# Side-chain choices in a minibinder against a bacterial nucleotidyltransferase

The target is a bacterial nucleotidyltransferase.

Target sequence: MDVVSHDLLKFARLLNSRNGYVLEQLLSPLVVMTTAVHAELTSLAPRLITRHHAHHYLRFAATQEKLYARTGQLKPALYTLRVLLTGIHLMRTGRLETDLGVLGAKLAYVPDLIAAKREAEQVPLPAGAAQRLATDVPRLRAELEAARDASTLPDHADPAAVDALHDLVVRARLG

Starting binder: SEEERKRAVKLAKEIAALLVIVLEALLQDETDPNSEIGQAAENAMDGLLYVEFAEEEDVEEAVKNAKKLMLELIKAL

Predicted starting complex, target first:
Amino acid sequence: MDVVSHDLLKFARLLNSRNGYVLEQLLSPLVVMTTAVHAELTSLAPRLITRHHAHHYLRFAATQEKLYARTGQLKPALYTLRVLLTGIHLMRTGRLETDLGVLGAKLAYVPDLIAAKREAEQVPLPAGAAQRLATDVPRLRAELEAARDASTLPDHADPAAVDALHDLVVRARLG
Amino acid sequence: SEEERKRAVKLAKEIAALLVIVLEALLQDETDPNSEIGQAAENAMDGLLYVEFAEEEDVEEAVKNAKKLMLELIKAL
């Protein structure tokens, strides 16, 4: 029996409210009113993050790695590194950091990749980077899996934080 | 203005990241990942991750795609 969470269903129904208007507000880069919802979600996030969140980074990295293998393009290679390093950081610290310049500073070739990407959208990798990626990507994937397994992040979201999400849903509908 | 656009892009990325966290927290062990609902949820979170990691010039398209995938999840529920 596949049991759908009642809280997931409630949250999904909020997002679909007003013919999808709430979803539009949350994801619109031009809507200033979302700052209150953003602030509340940010305050709840530490109690909602679990070590299973690593699964999504591992899946996304696998997708980007396949695209890189097919195309040889710099963009999916950078995305692969970025998501793995972001995931490792999240599992170890509980905090989101997505800046590859910060996360990848210890990988000597990363500054060259970032510089190359700034010059053009679709560029092949700089010389030597492909071999370094072939070594580092499997290592970072294993490191993320190990970081997930060793993480102090909980297995489940805090039930009080999940209840607070429901309360946010009710208040957002009224606003 | 360019500053307003950059601020909006940053906010969209932060919200996308938070939505992945929220969805994962609500899904946990209660949804079979191989089910129709489980796959729709994975696709929606992948779309949100694309927003999170997209280059600035790609964010509008990434947001549009993430919204589509979120609506597909909502329909599957």

All structures and effects on binding described here come from computation rather than experiment.

## Helix 1 and the end of helix 2

The first design changes the binder's Ile21 to Gln and Gln28 to Val, and is predicted to be deleterious. In helix 1, Ile21 rests against the target's Ala45, Leu48, Ile49 and His53. Gln keeps only the last two, suggesting that an amide suits this largely nonpolar patch poorly. Loop residue 28 loses only glancing contacts. The starting binder remains the parent, the best design so far and the base for further mutations.

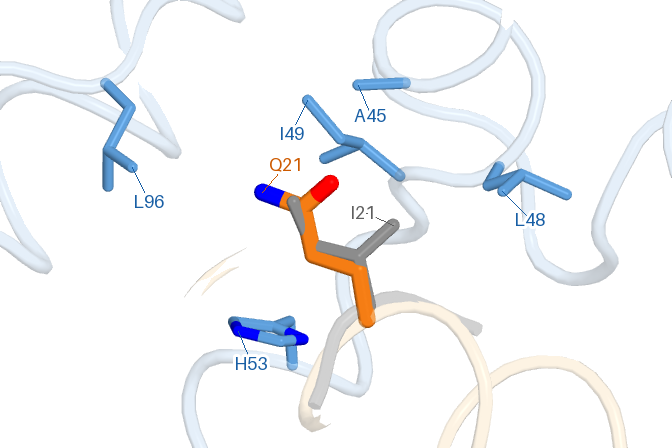
Ile21 to Gln, with the old side chain gray, the new one orange and target residues, including Ala45, Leu48 and Ile49, blue. The close-ups each come from a single predicted structure, whose polar contacts are dashed; a bond that most other predictions lack is treated as absent in the text.

Combining Asp32 to Ile, Phe53 to Tyr and Asp58 to Leu is expected to hurt. At the end of helix 2, Tyr53 retains the target's Phe60, Arg82 and Val83 but loses Thr86 and Thr98. In helix 3, Leu58 gives up a salt bridge to target Lys75. Residue 32 makes no lasting contact in either form.

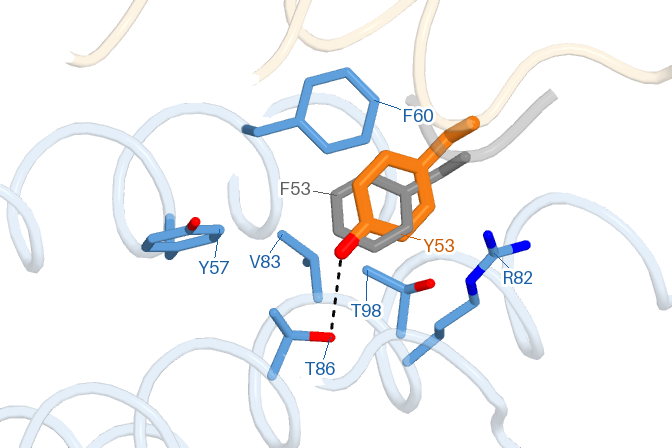
Phe53 to Tyr among target Phe60, Arg82, Val83, Thr86 and Thr98.

Val22 to Met with Phe53 to Tyr gives a predicted loss. Met22 exchanges target Phe11 for Leu41, while Tyr53 hydrogen-bonds to target Thr86 but leaves Phe60 and Thr98. The extra hydroxyl may be awkward to accommodate, although neither tyrosine design isolates it.

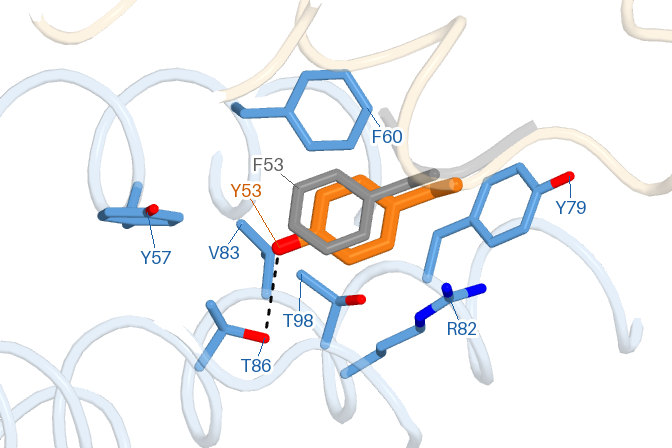
Phe53 to Tyr with target Phe60, Tyr79, Arg82 and Thr86.

Leu27 to Phe together with Met45 to Ile is predicted to be beneficial. The binder shifts, and residue 27, at the end of helix 1, trades contact with target Leu8 for a light touch on Leu23. Ile45 lies against target His56, as Met did. These contacts do not readily explain the gain. Both mutations enter the parent.

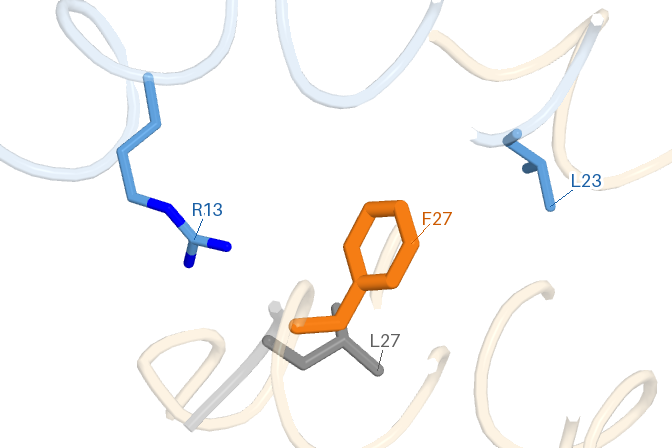
Leu27 to Phe near target Arg13 and Leu23, with the old binder overlaid on the new pose.

## Along the faces of helices 1 and 2

A design carrying Leu11 to Gln, Glu24 to Tyr and Tyr50 to Phe is expected to hurt. Tyr24 stays against the target's His52 and His56 and adds Thr50. Phe50 preserves contact with target Phe60 and Tyr79, and residue 11 remains peripheral. With so little lost, the cause is unclear.

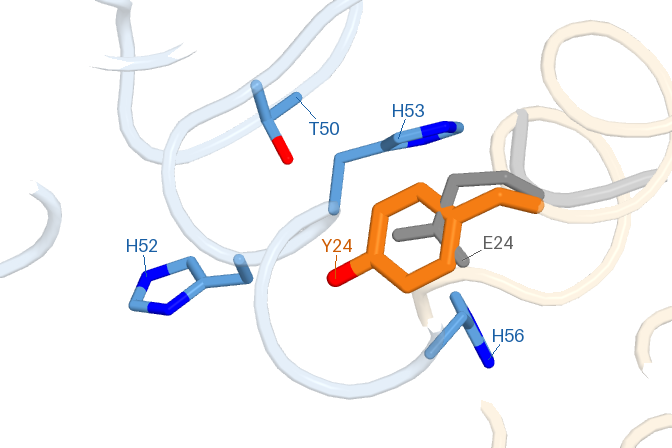
Glu24 to Tyr beside target Thr50, His52, His53 and His56.

Leu23 to Pro, Leu26 to Arg, Asp32 to Asn and Leu49 to Phe together bring a large predicted loss. In the parent, Leu26 nestles among target Asn19, Val22, Leu165 and His166, and Leu49 meets target His56, Tyr57 and Phe60. The variant cannot be placed reliably, so its contacts are unknown. Proline may disrupt helix 1, and arginine puts charge at a partly nonpolar site, but neither is tested alone.

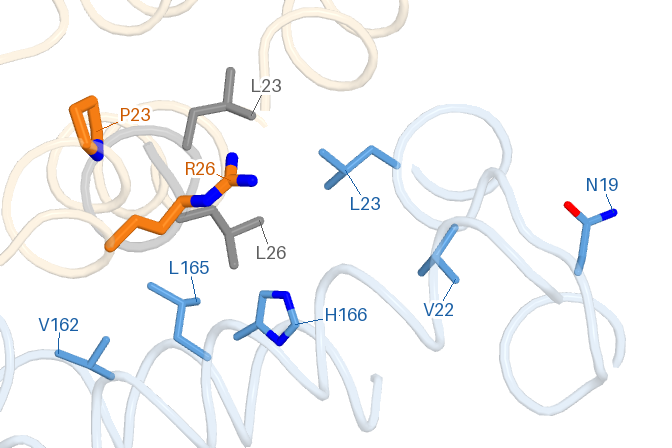
Leu26 to Arg and Leu23 to Pro, with target Asn19, Val22, Leu23 and Leu165.

Changing Leu11 to Tyr, Ile15 to Val, Leu26 to Lys and Glu42 to Lys is predicted to be deleterious. In a shifted pose, Tyr11 and Val15 meet the target's His38 and Leu26, respectively, but Lys26 abandons the leucine's site and only grazes target Ala12. Lys42 loses a hydrogen bond to target His55 and a salt bridge to Arg59, whose positive charge plausibly favors an acidic partner.

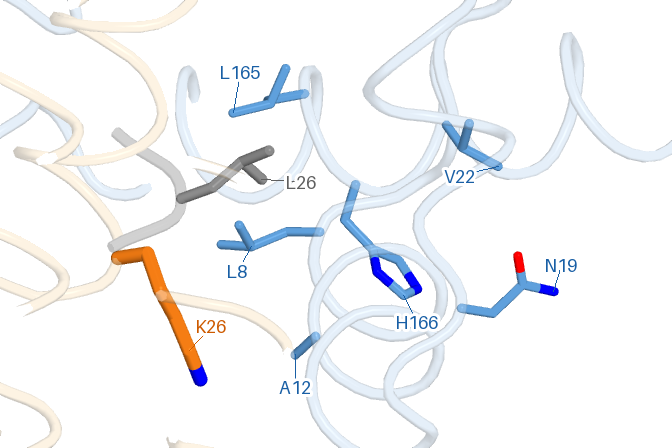
Leu26 to Lys with target Ala12, Asn19, Val22, Leu165 and His166.

The pair Ala25 to Thr and Phe27 to Trp is expected to hurt. Residue 25 moves from target Leu48 to Val162 and Leu165, Trp27 reaches target Leu8, and the binder's Ile21 loses target Ala45. Both side chains grow, and their bulk may drive the accompanying shift in pose.

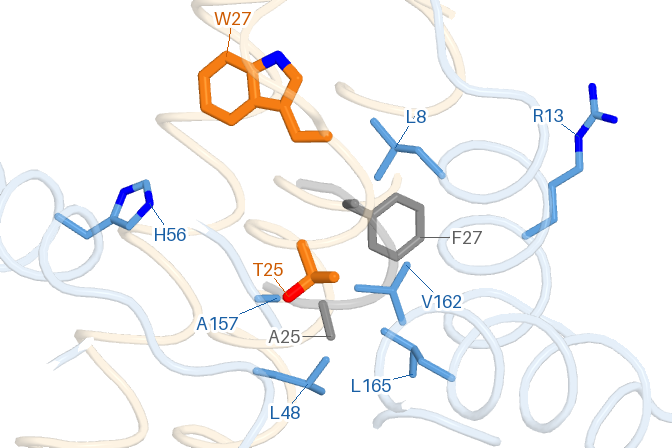
Ala25 to Thr and Phe27 to Trp, with target Leu8, Leu48, Val162 and Leu165.

For Leu11 to Phe, Ile15 to Val, Leu49 to Arg and Glu55 to Arg, the predicted loss is large. Arg49 keeps only Phe60 of the three target rings that leucine touched. In the loop, Arg55 swaps a salt bridge with target Arg82 for one with Glu121, but sits near the like charge of Lys117. The pose shifts, and although Phe11 and Val15 meet target His38 and Leu26, the binder's Glu42 and Asn43 lose hydrogen bonds. The added positive charges may unseat helix 2.

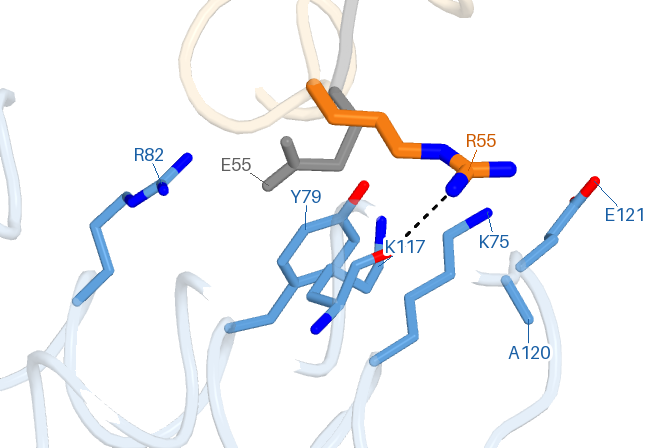
Glu55 to Arg near target Tyr79, Arg82, Lys117 and Glu121.

## The target's histidines and basic side chains

Glu24 to Thr, Gly38 to Tyr and Glu52 to Gln yield a predicted gain. Thr24 remains against target His52 and His56 and makes a hydrogen bond to His56 that the parent lacks, suggesting that a short polar group fits well here. Gln52 settles against target Thr98, while Tyr38 only brushes target His55. The credit cannot be divided, and all three pass into the parent.

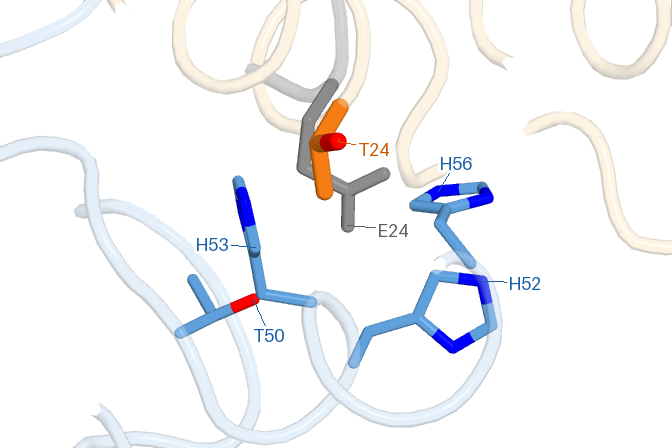
Glu24 to Thr beside target Thr50, His52, His53 and His56.

The combination of Leu11 to Phe, Val20 to Leu, Glu42 to Asp and Phe53 to Gly is predicted to be neutral. Gly53 loses all the ring's packing but keeps the backbone hydrogen bond to target Arg82. Asp42 still pairs with target Arg59, though it no longer bonds to His55 or His56. Phe11 adds target Met33, Leu20 moves from target His53 to Tyr57, and the binder's Tyr50 gains a hydrogen bond to target Gln64. Either such contacts compensate or the ring matters less than it appears to. The parent stays.

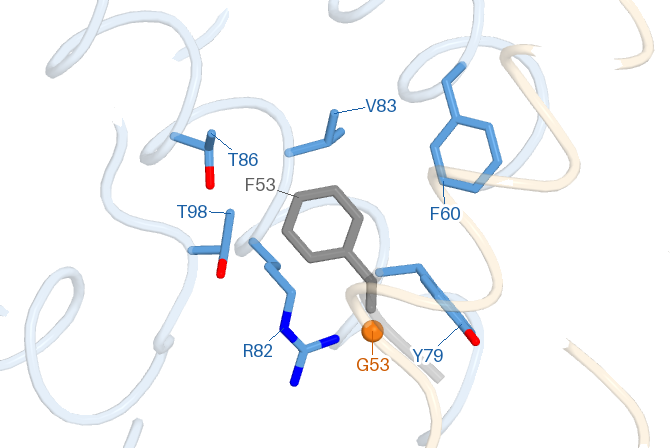
Phe53 to Gly among target Phe60, Arg82, Val83, Thr86 and Thr98.

Little change is expected from Gln28 to Glu with Gln52 to Glu. Residue 28 keeps its hydrogen bond to the backbone of target Ala157 and adds one to His156, while residue 52 stays against target Thr98. Both swaps preserve shape, and the added charge seems tolerated. Neither is kept.

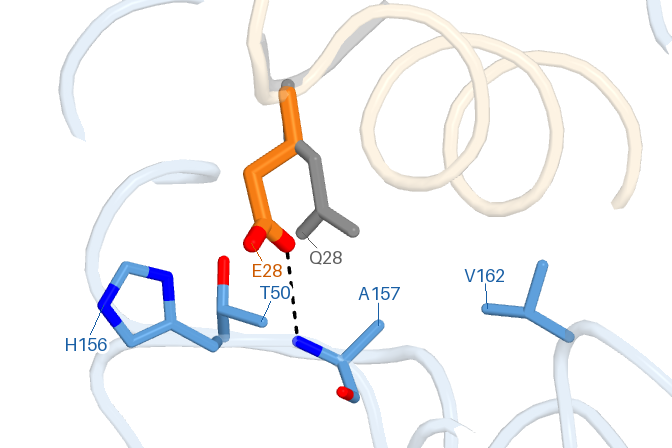
Gln28 to Glu near target His156 and Ala157.

Gln28 to Glu paired with Glu55 to Asp is also predicted to be neutral. Glu28 holds on to target His156 and Ala157. Asp55 preserves the links to target Tyr79 and Arg82 and adds a salt bridge with Lys117. Either acid appears to suit this basic patch, and the parent is unchanged.

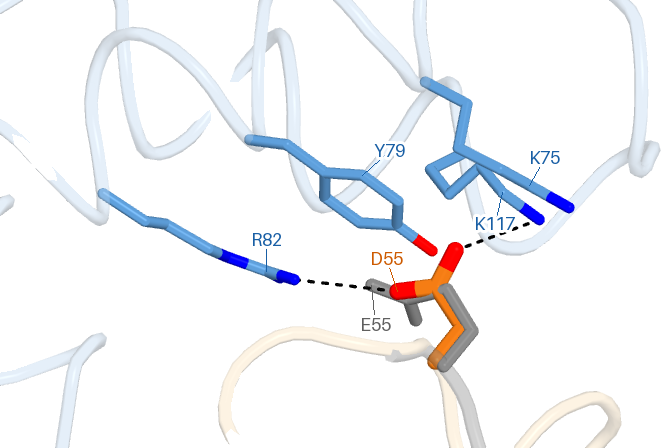
Glu55 to Asp with target Lys75, Tyr79, Arg82 and Lys117.

## The patches around target Ala45 and Phe60

Leu18 to Tyr, Ile21 to Phe, Glu42 to Trp and Asp58 to Asn are together predicted to be strongly deleterious. Tyr18 gains a hydrogen bond to target Thr42, but Phe21 and the binder's Ala25 both lose target Leu48. Trp42 and Asn58 forfeit salt bridges to target Arg59 and Lys75, respectively. Crowding along helix 1 and lost charge pairing could both contribute.

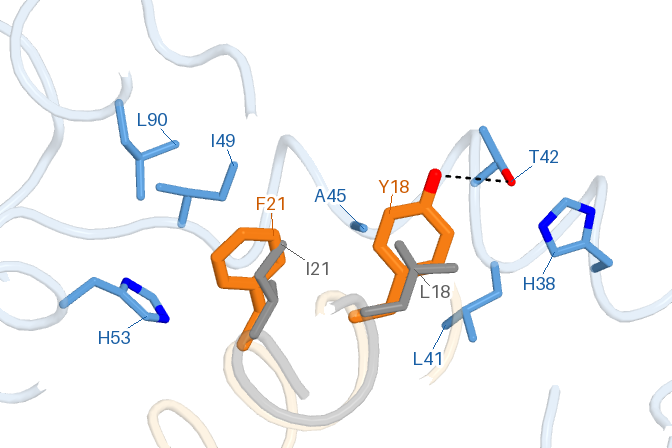
Ile21 to Phe and Leu18 to Tyr, with target Leu41, Thr42, Ala45 and Ile49.

Thr24 to Asn, Leu26 to Gln, Asp46 to Glu and Phe53 to Val are jointly expected to help. Asn24 hydrogen-bonds to target Thr50 as well as His56. The longer Glu46 keeps the salt bridge to target Arg59, reaches Phe60 and hydrogen-bonds to Thr63. Val53 retains target Phe60 and Arg82, exchanging the ring's other contacts for Tyr79 and Leu100. Gln26 packs less widely than leucine but stays on target Leu165. The pose also shifts, pairing the binder's Lys13 with target Asp99. The new polar contacts may underlie the gain, though no mutation is isolated, and all four are kept.

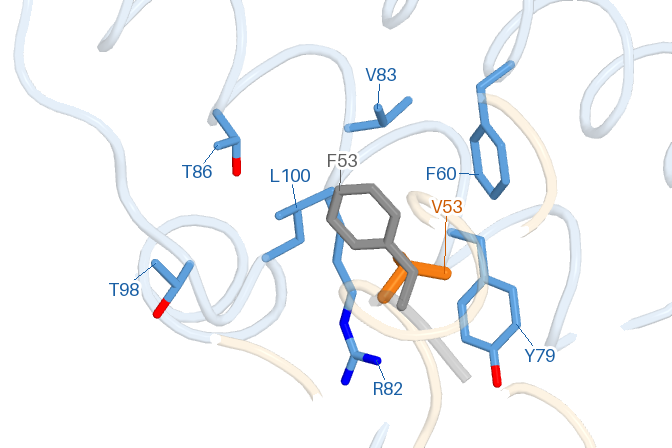
Phe53 to Val among target Phe60, Tyr79, Arg82 and Leu100.

## The whole interface

This last design is the best overall, with a confidently modelled interface and a large predicted gain over the start.

Its sequence: SEEERKRAVKLAKEIAALLVIVLNAQFQDETDPNSEIYQAAENAIEGLLYVQVAEEEDVEEAVKNAKKLMLELIKAL

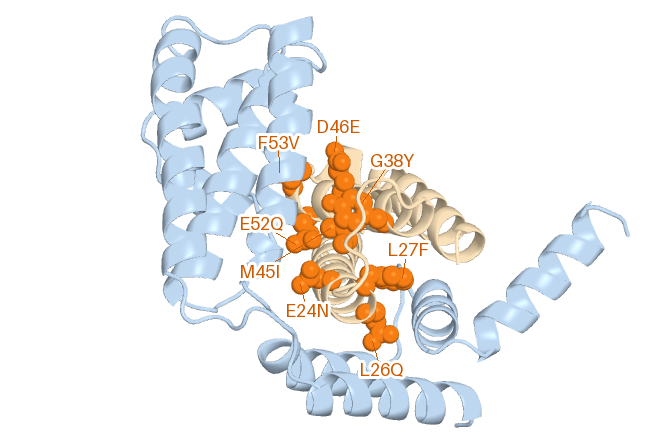
The final complex, with the target pale blue, the binder pale orange and side chains that differ from the start as orange spheres.

The predictions favor a binder whose helices present moderately sized nonpolar side chains: Leu18 against target His38 and Leu41, Ile21 and Ala25 around target Leu48, and Ile45 and Leu49 at the target's His56 and neighboring rings. Tyr50 and Val53 extend this surface over target Phe60 and Tyr79, and position 53 does not appear to need a ring.

Around that core, they favor a short hydrogen-bonding residue at binder position 24, facing target His56, and acids opposite the target's basic groups: positions 42 and 46 for Arg59, 55 for Arg82, and 58 for Lys75.

They disfavor designs with positive charge at binder positions 26, 42, 49 or 55, proline within helix 1, Gln at 21, Tyr at 53, or aromatic bulk at 18, 21, 24, 42 or 49. Because each of these mutations comes with others, the preferences are inferences from combinations.